Researcher: The target is cellulose synthase from Oleomonas cavernae, possibly a single domain of it: MDHLLAEAPGRSLAYHAGRHASLQWRAFVAALARTLYDNAEDGDADAFLREVGTNMARALPLPQVATLEELEAAMNAKWADLDWGWVRLREGTGDVGIVHGATPTGFAEDTGGTWGRASVPLLEGLYTEWFAAQQGPSHLAVSLVGERAEPLHLRYGR

The starting design is an 80-residue minibinder: KTEAELEAEYEALMEQILAVGDRIEEEGMTAEGWEEYQRLNERLAAVVAQFEDKEELKEWYQWRQRLLRFSPEQYKKAQQ

In silico complex, binder last:
């Protein structure tokens, strides 16, 4: 079932042939995620992935912005360039809600779904660093809200 | 006021601020909407100032003042 679902989205939602470049990485990221979770405690694996996300964010710096709308637009410019989907930001009562859709997960090579799982702590670290770069409070961090879903719901808060 | 009363007032004001902001996004910025938004933010500031020992809340509030949902520049542009 998972094999067919991953293949179906890739073919039924597929871009033109010019997107084949991502194919060369699917087996690698799936194997990397599976090996990590097979060889480390879950908490240690998640922490490692958050650090990877932190480093990704530092390699993808955002301009300093003045409004939440500008921050969302800056983030979406990066995601559009990377074909990593889209994000919506929403102010809450002492936090910021983050909705991220269409992440590059769910492909057939990810048997068992460990890359899909790994993408969550990765984005937690990435978004935490992006907010820190906007001088966000150091006592806040990004974490998953509820269970992993499409779209993904995260929260910059306590 | 007690700390619990201040926390309740903070939460109630934030709910109102978020509701006004949602209305502005749906219906457009107006002078009345901007004034309501500013009035509620001023009241929120007064509540924050009364907290004695909420350093993390004050840090969040300070950052919020930098990344507001609507700014004077956005209001001025909406009037053009």
């Amino acid at each position: 079932m998972d094999h067919l679902l991953a293949e179906a989205p890739g073919r039924s939602l597929a871009y033109h042939a010019g997107r084949h470049a991502s194919l060369q990485w699917r087996a690698f990221v799936a194997a990397l995620a599976r090996t990590l979770y097979d060889n480390a405690e879950d908490g240690d694996a998640d922490a490692f992935l958050r650090e990877v996300g932190t480093n990704m964010a530092r390699a993808l710096p955002l301009p300093q912005v003045a409004t939440l709308e500008e921050l969302e637009a800056a983030m979406n410019a990066k995601w559009a360039d990377l074909d990593w989907g889209w994000v919506r930001l929403r102010e809450g009562t002492g936090d910021v809600g983050i909705v991220h859709g269409a992440t590059p997960t769910g492909f057939a090579e990810d048997t068992g779904g460990t890359w899909g799982r790994a993408s969550v702590p990765l984005l937690e670290g990435l978004y935490t660093e992006w907010f820190a770069a906007q001088q966000g409070p150091s006592h806040l961090a990004v974490s998953l809200v509820g269970e992993r879903a499409e779209p993904l719901h995260l929260r910059y808060g306590r | 006021k007690t700390e619990a009363e201040l926390e309740a007032e903070y939460e109630a004001l934030m709910e109102q601020i978020l509701a006004v902001g949602d209305r502005i996004e749906e219906e457009g910025m107006t002078a009345e909407g901007w004034e309501e938004y500013q009035r509620l933010n001023e009241r929120l500031a007064a509540v924050v100032a009364q907290f004695e020992d909420k350093e993390e809340l004050k840090e969040w509030y300070q950052w919020r003042q930098r990344l507001l949902r609507f700014s004077p520049e956005q209001y001025k542009k909406a009037q053009q």

Where do they meet?

Modeller: The binder's helix 3 lays Trp60 and Trp63 against a largely nonpolar patch that includes target Val96, Phe131, Pro137 and Leu140. Helix 1 lies along target Arg90 to Thr93. Salt bridges join binder Asp22, Glu56 and Arg64 to target Arg90, Arg158 and Glu91, respectively. All structures and outcomes here are computed, not measured.

Researcher: What comes of glutamate in place of the binder's Arg66, on helix 3, with tyrosine in place of Leu68, in the following loop?

Modeller: A predicted loss. Arg66 donates a hydrogen bond to the backbone of target Gln134, while binder Leu68 only grazes the target. The variant cannot be placed reliably, and neither mutation can be blamed alone.

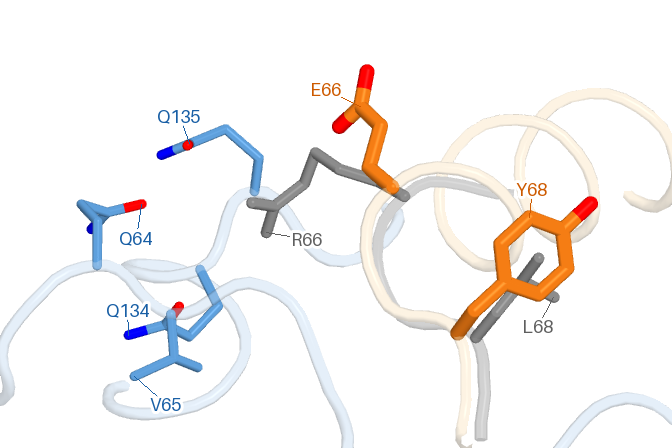
Glutamate in place of Arg66 and tyrosine in place of Leu68 near target Val65 and Gln134, with old side chains gray, new ones orange and target residues blue. Here and below, any dashes link polar atoms that lie close in one sampled model; some don't hold up in repeat predictions, and the text doesn't count them.

Researcher: And glutamate in place of Met14, on helix 1?

Modeller: That is expected to hurt. Both side chains rest on target Thr93, so the cost may come from bringing a charge to the interface without a partner.

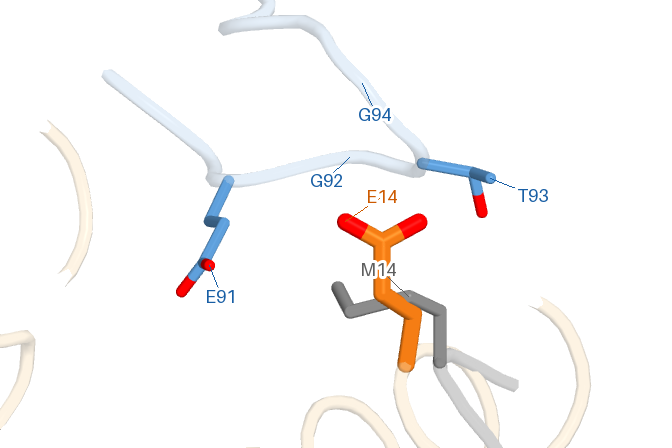
Glutamate in place of Met14, beside target Thr93 and Gly94.

Researcher: Tyrosine in place of Gln74, on helix 4?

Modeller: Predicted affinity is about unchanged. Glutamine's hydrogen bond to target Glu69 gives way to a glancing contact, suggesting that bond contributes little. The starting sequence remains the working design.

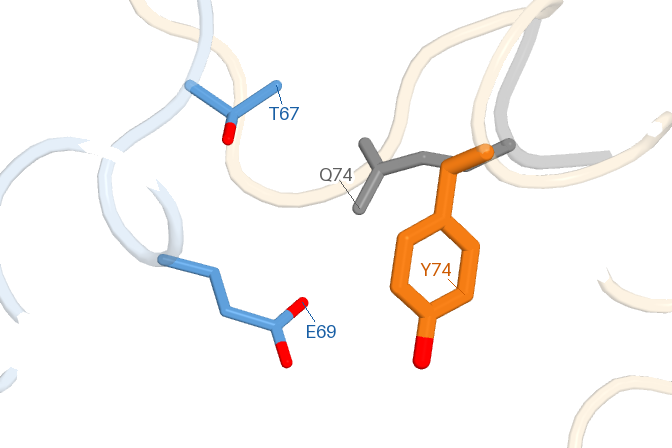
Tyrosine in place of Gln74, near target Thr67 and Glu69.

Researcher: What about tyrosine in place of Glu56, on helix 3?

Modeller: It comes out level and is not kept. Glutamate touches target His139 and pairs with Arg158, whereas tyrosine lies against that arginine, perhaps trading charge attraction for comparable packing.

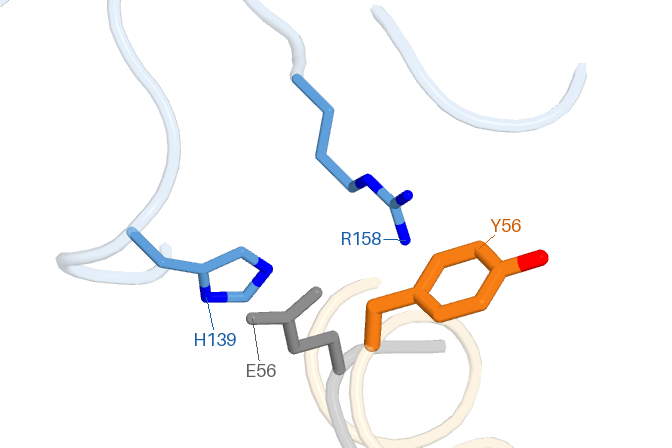
Tyrosine in place of Glu56, with target His139 and Arg158.

Researcher: Isoleucine in place of Arg64, on the same helix?

Modeller: A large predicted loss. Arginine forms a salt bridge with target Glu91, which a short hydrocarbon cannot do. That is a likely cause, though the variant has no dependable pose to inspect.

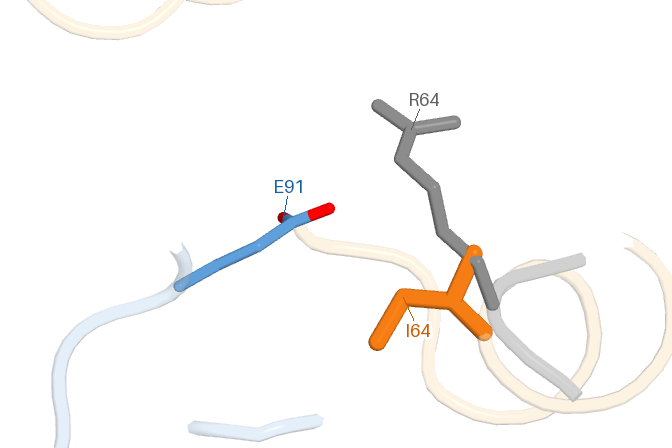
Isoleucine in place of Arg64, by target Glu91.

Researcher: And lysine in place of Arg64?

Modeller: This is expected to reduce affinity too, though less severely. Lysine keeps the packing and salt bridge with target Glu91, so charge alone seems insufficient. Arginine's reach and broad guanidinium group may fit better.

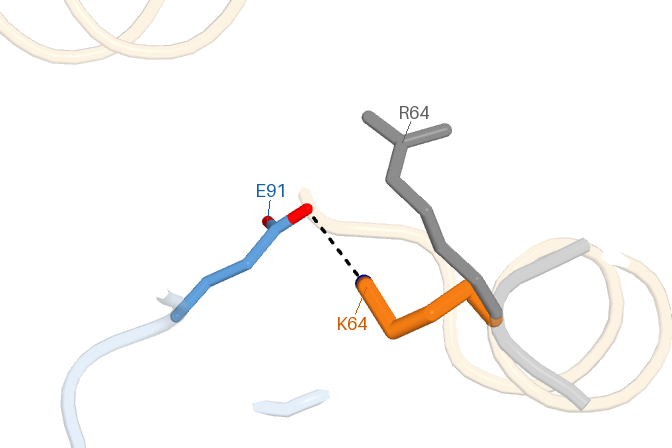
Lysine in place of Arg64, by target Glu91.

Researcher: How does phenylalanine in place of Leu18, on helix 1, fare?

Modeller: It is predicted to destabilize the complex. The ring meets target Glu91 and Gly92 as leucine does, but binder Tyr10 replaces Met14 against target Thr93. The extra bulk may shift the helix.

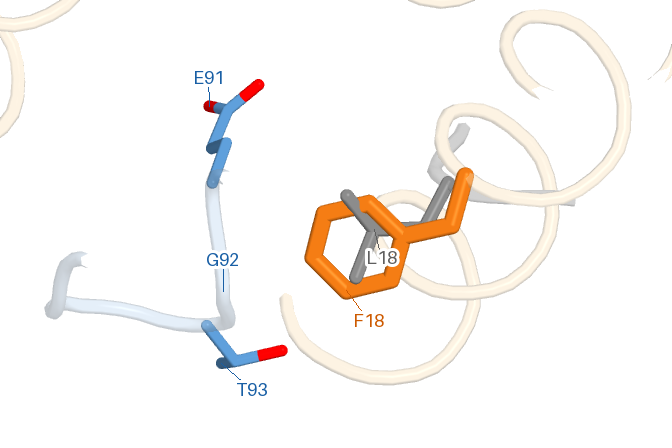
Phenylalanine in place of Leu18, alongside target Glu91 to Thr93.

Researcher: Histidine in place of Trp60, on helix 3?

Modeller: No real change is predicted, and tryptophan stays. It covers target Gly94, Asp95, Val96 and Leu140, while histidine reaches only Gly94. The contacts don't explain this tolerance.

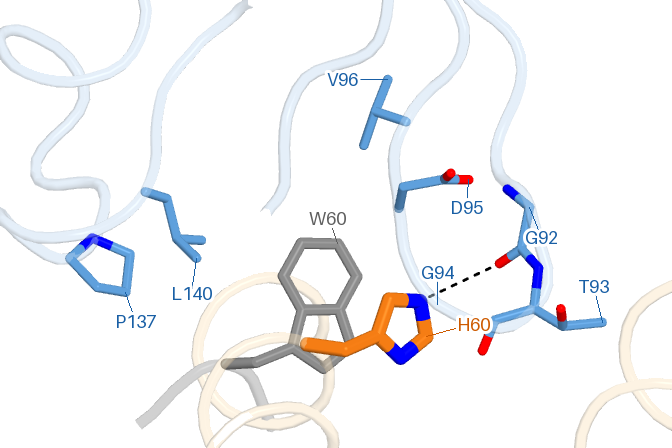
Histidine in place of Trp60, with target Gly94, Asp95, Val96 and Leu140.

Researcher: Glutamine in place of Leu67, in the loop after helix 3?

Modeller: The variant is expected to be a far weaker binder. Leucine nestles against target Val65, Ala66 and Thr67, and with glutamine no convincing arrangement emerges. A polar amide probably cannot replace that hydrophobic packing.

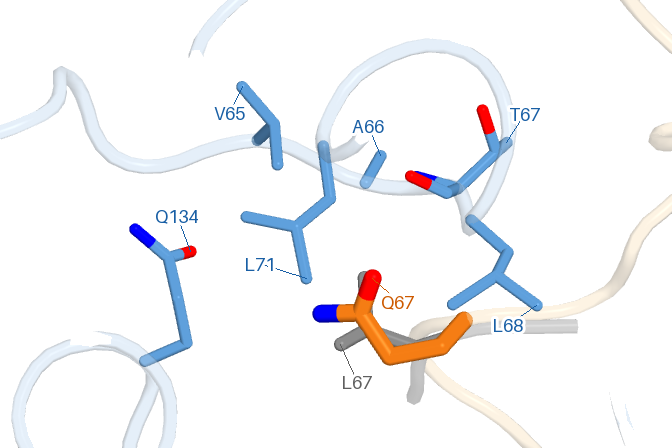
Glutamine in place of Leu67, near target Val65, Ala66 and Thr67.

Researcher: Back on helix 1, valine in place of Leu18?

Modeller: A predicted gain, and this becomes the working design. Valine retains target Glu91 and Gly92 and adds Thr93. Binder Arg69 now touches target Glu91, binder Leu68 makes a backbone hydrogen bond with target Ala66, and binder Arg66 switches to the backbone of target Gln135. Given the phenylalanine result, a smaller side chain may let the helix sit closer.

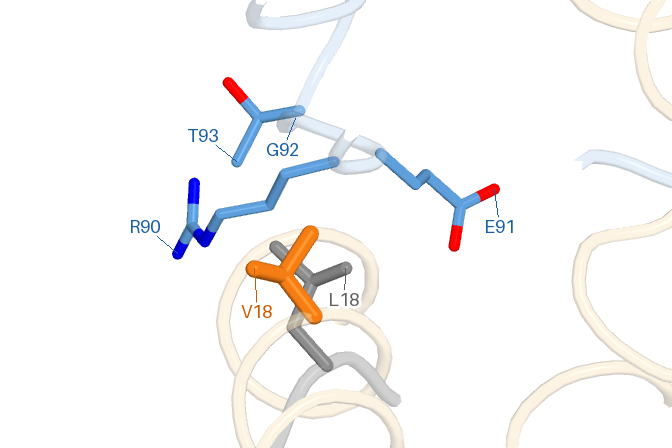
Valine in place of Leu18, alongside target Arg90 to Thr93.

Researcher: What does phenylalanine in place of Arg66 do?

Modeller: It is predicted to destabilize the complex severely, leaving the binder's placement uncertain. The ring cannot make arginine's hydrogen bond to the backbone of target Gln135. Yet the Tyr56 variant loses Arg66's backbone bond harmlessly, so charge may matter more.

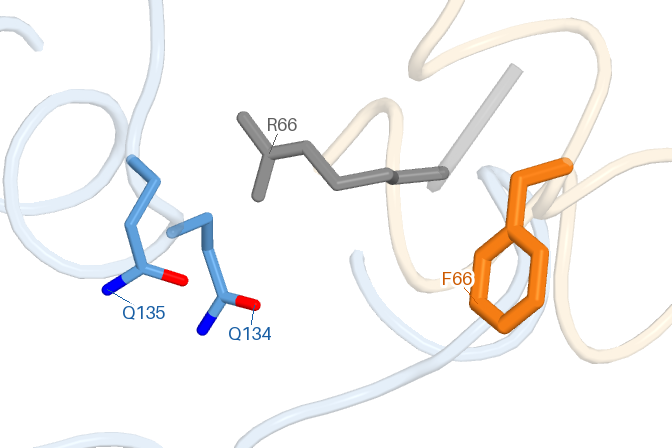
Phenylalanine in place of Arg66, laid onto the earlier design's pose near target Gln134 and Gln135.

Researcher: Aspartate in place of Glu56 together with phenylalanine in place of Trp63, both on helix 3?

Modeller: The pair is expected to enhance affinity, and both join the working design. The shorter aspartate gives up the salt bridge to target Arg158. Phenylalanine loses target Val96 and the hydrogen bond to Gln134's backbone, but still sits among Phe131, Pro137 and Tyr156. The smaller ring may fit more comfortably, though the two effects cannot be separated.

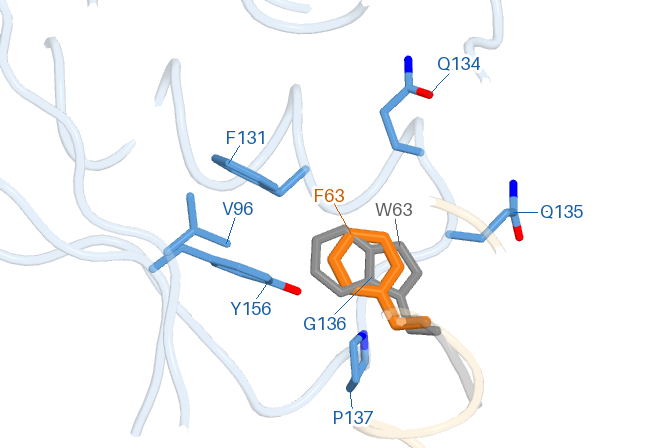
Phenylalanine in place of Trp63, among target Phe131, Pro137 and Tyr156.

Researcher: And glutamate in place of Met14 on this background?

Modeller: Now it is expected to help, and it is kept. Still against target Thr93, glutamate adds a hydrogen bond to Gly94's backbone and a salt bridge with Arg158. Binder Trp60 also gains target Gly157 and Arg158. Plausibly, shortening binder residue 56 frees that arginine, supplying the partner Glu14 lacks in the earlier variant.

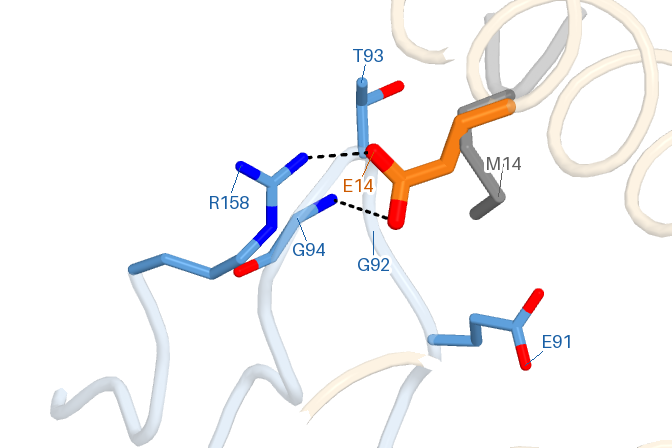
Glutamate in place of Met14, with target Thr93, Gly94 and Arg158.

Researcher: Glutamine in place of Trp60?

Modeller: That brings a large predicted loss. Tryptophan spans target Gly94, Asp95, Leu140 and Tyr156 to Arg158, while glutamine only touches and hydrogen-bonds to His139. Binder Glu14 also loses its salt bridge. An aromatic ring may be what counts, although histidine's neutral result comes from an earlier background.

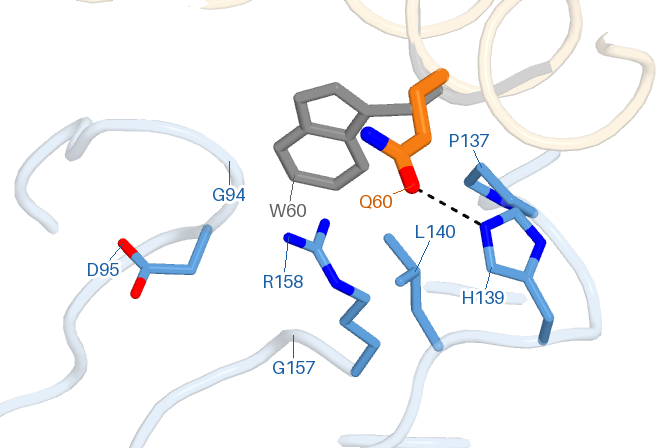
Glutamine in place of Trp60, near target Gly94, His139 and Arg158.

Researcher: Alanine in place of Leu57 with lysine in place of Glu59, on helix 3?

Modeller: This is expected to be a weaker binder. Alanine loses leucine's contact with target Arg158, and lysine stays against target Pro137 without glutamate's hydrogen bond to His139. The salt bridge from binder Glu14 disappears too. Either mutation could be responsible.

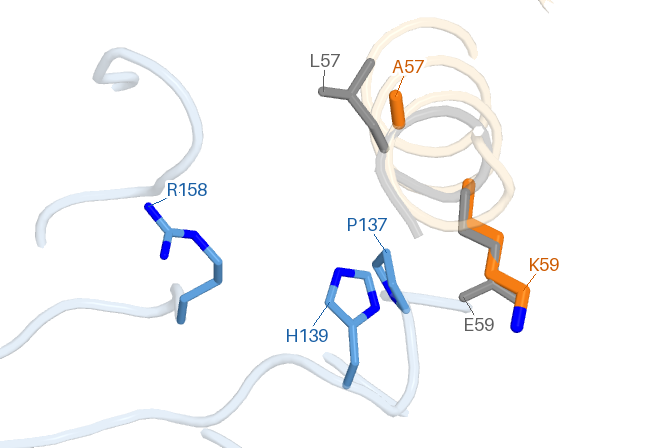
Alanine in place of Leu57 and lysine in place of Glu59, with target Pro137, His139 and Arg158.

Researcher: Lysine in place of Glu14 with histidine in place of Arg64?

Modeller: Together they are expected to hurt badly. The original residues pair with target Arg158 and Glu91, respectively. Lysine would presumably repel the arginine, and histidine is short and mostly uncharged, but there is no trustworthy pose and neither effect is isolated.

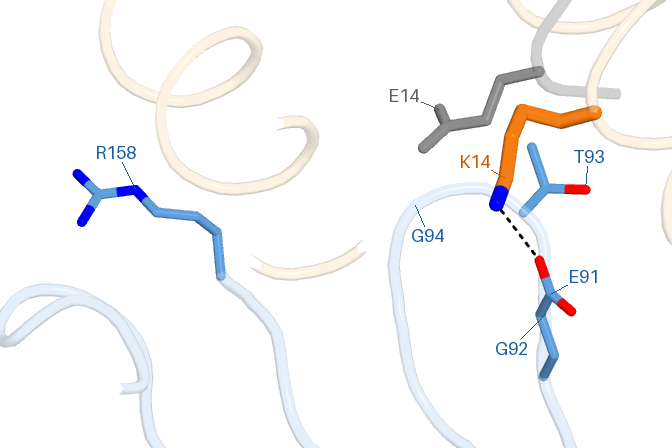
Lysine in place of Glu14, near target Thr93 and Arg158.

Researcher: Which design comes out best overall?

Modeller: The one carrying Glu14, Val18, Asp56 and Phe63, a large predicted gain over the start, with a confidently modelled interface: KTEAELEAEYEALEEQIVAVGDRIEEEGMTAEGWEEYQRLNERLAAVVAQFEDKEDLKEWYQFRQRLLRFSPEQYKKAQQ

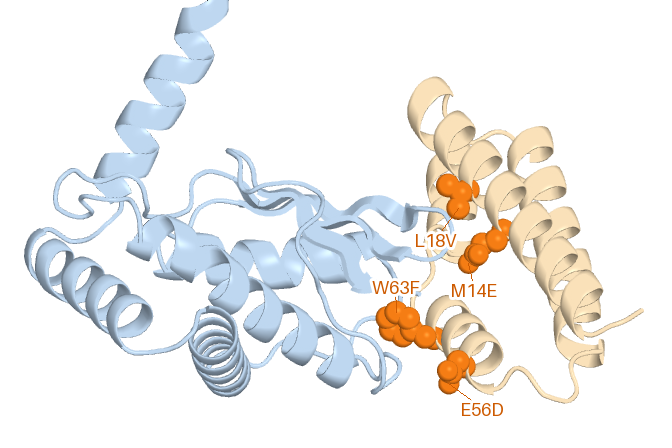
The final complex, with the target pale blue, the binder pale orange and side chains that differ from the start as orange spheres.

Researcher: So what does this target want from a binder?

Modeller: The predictions favor aromatic rings at binder positions 60 and 63, over the target's patch around Phe131, Leu140 and Tyr156, plus hydrophobic leucine at 67 and compact valine at 18. They favor arginine at 64 for target Glu91, arginine at 66, and glutamate at 14 provided it can reach target Arg158, as it does with aspartate at 56. Binder Leu57 and Glu59 are best retained together. They argue against bulk at 18, glutamine at 60 or 67, and replacing either arginine, even with lysine at 64.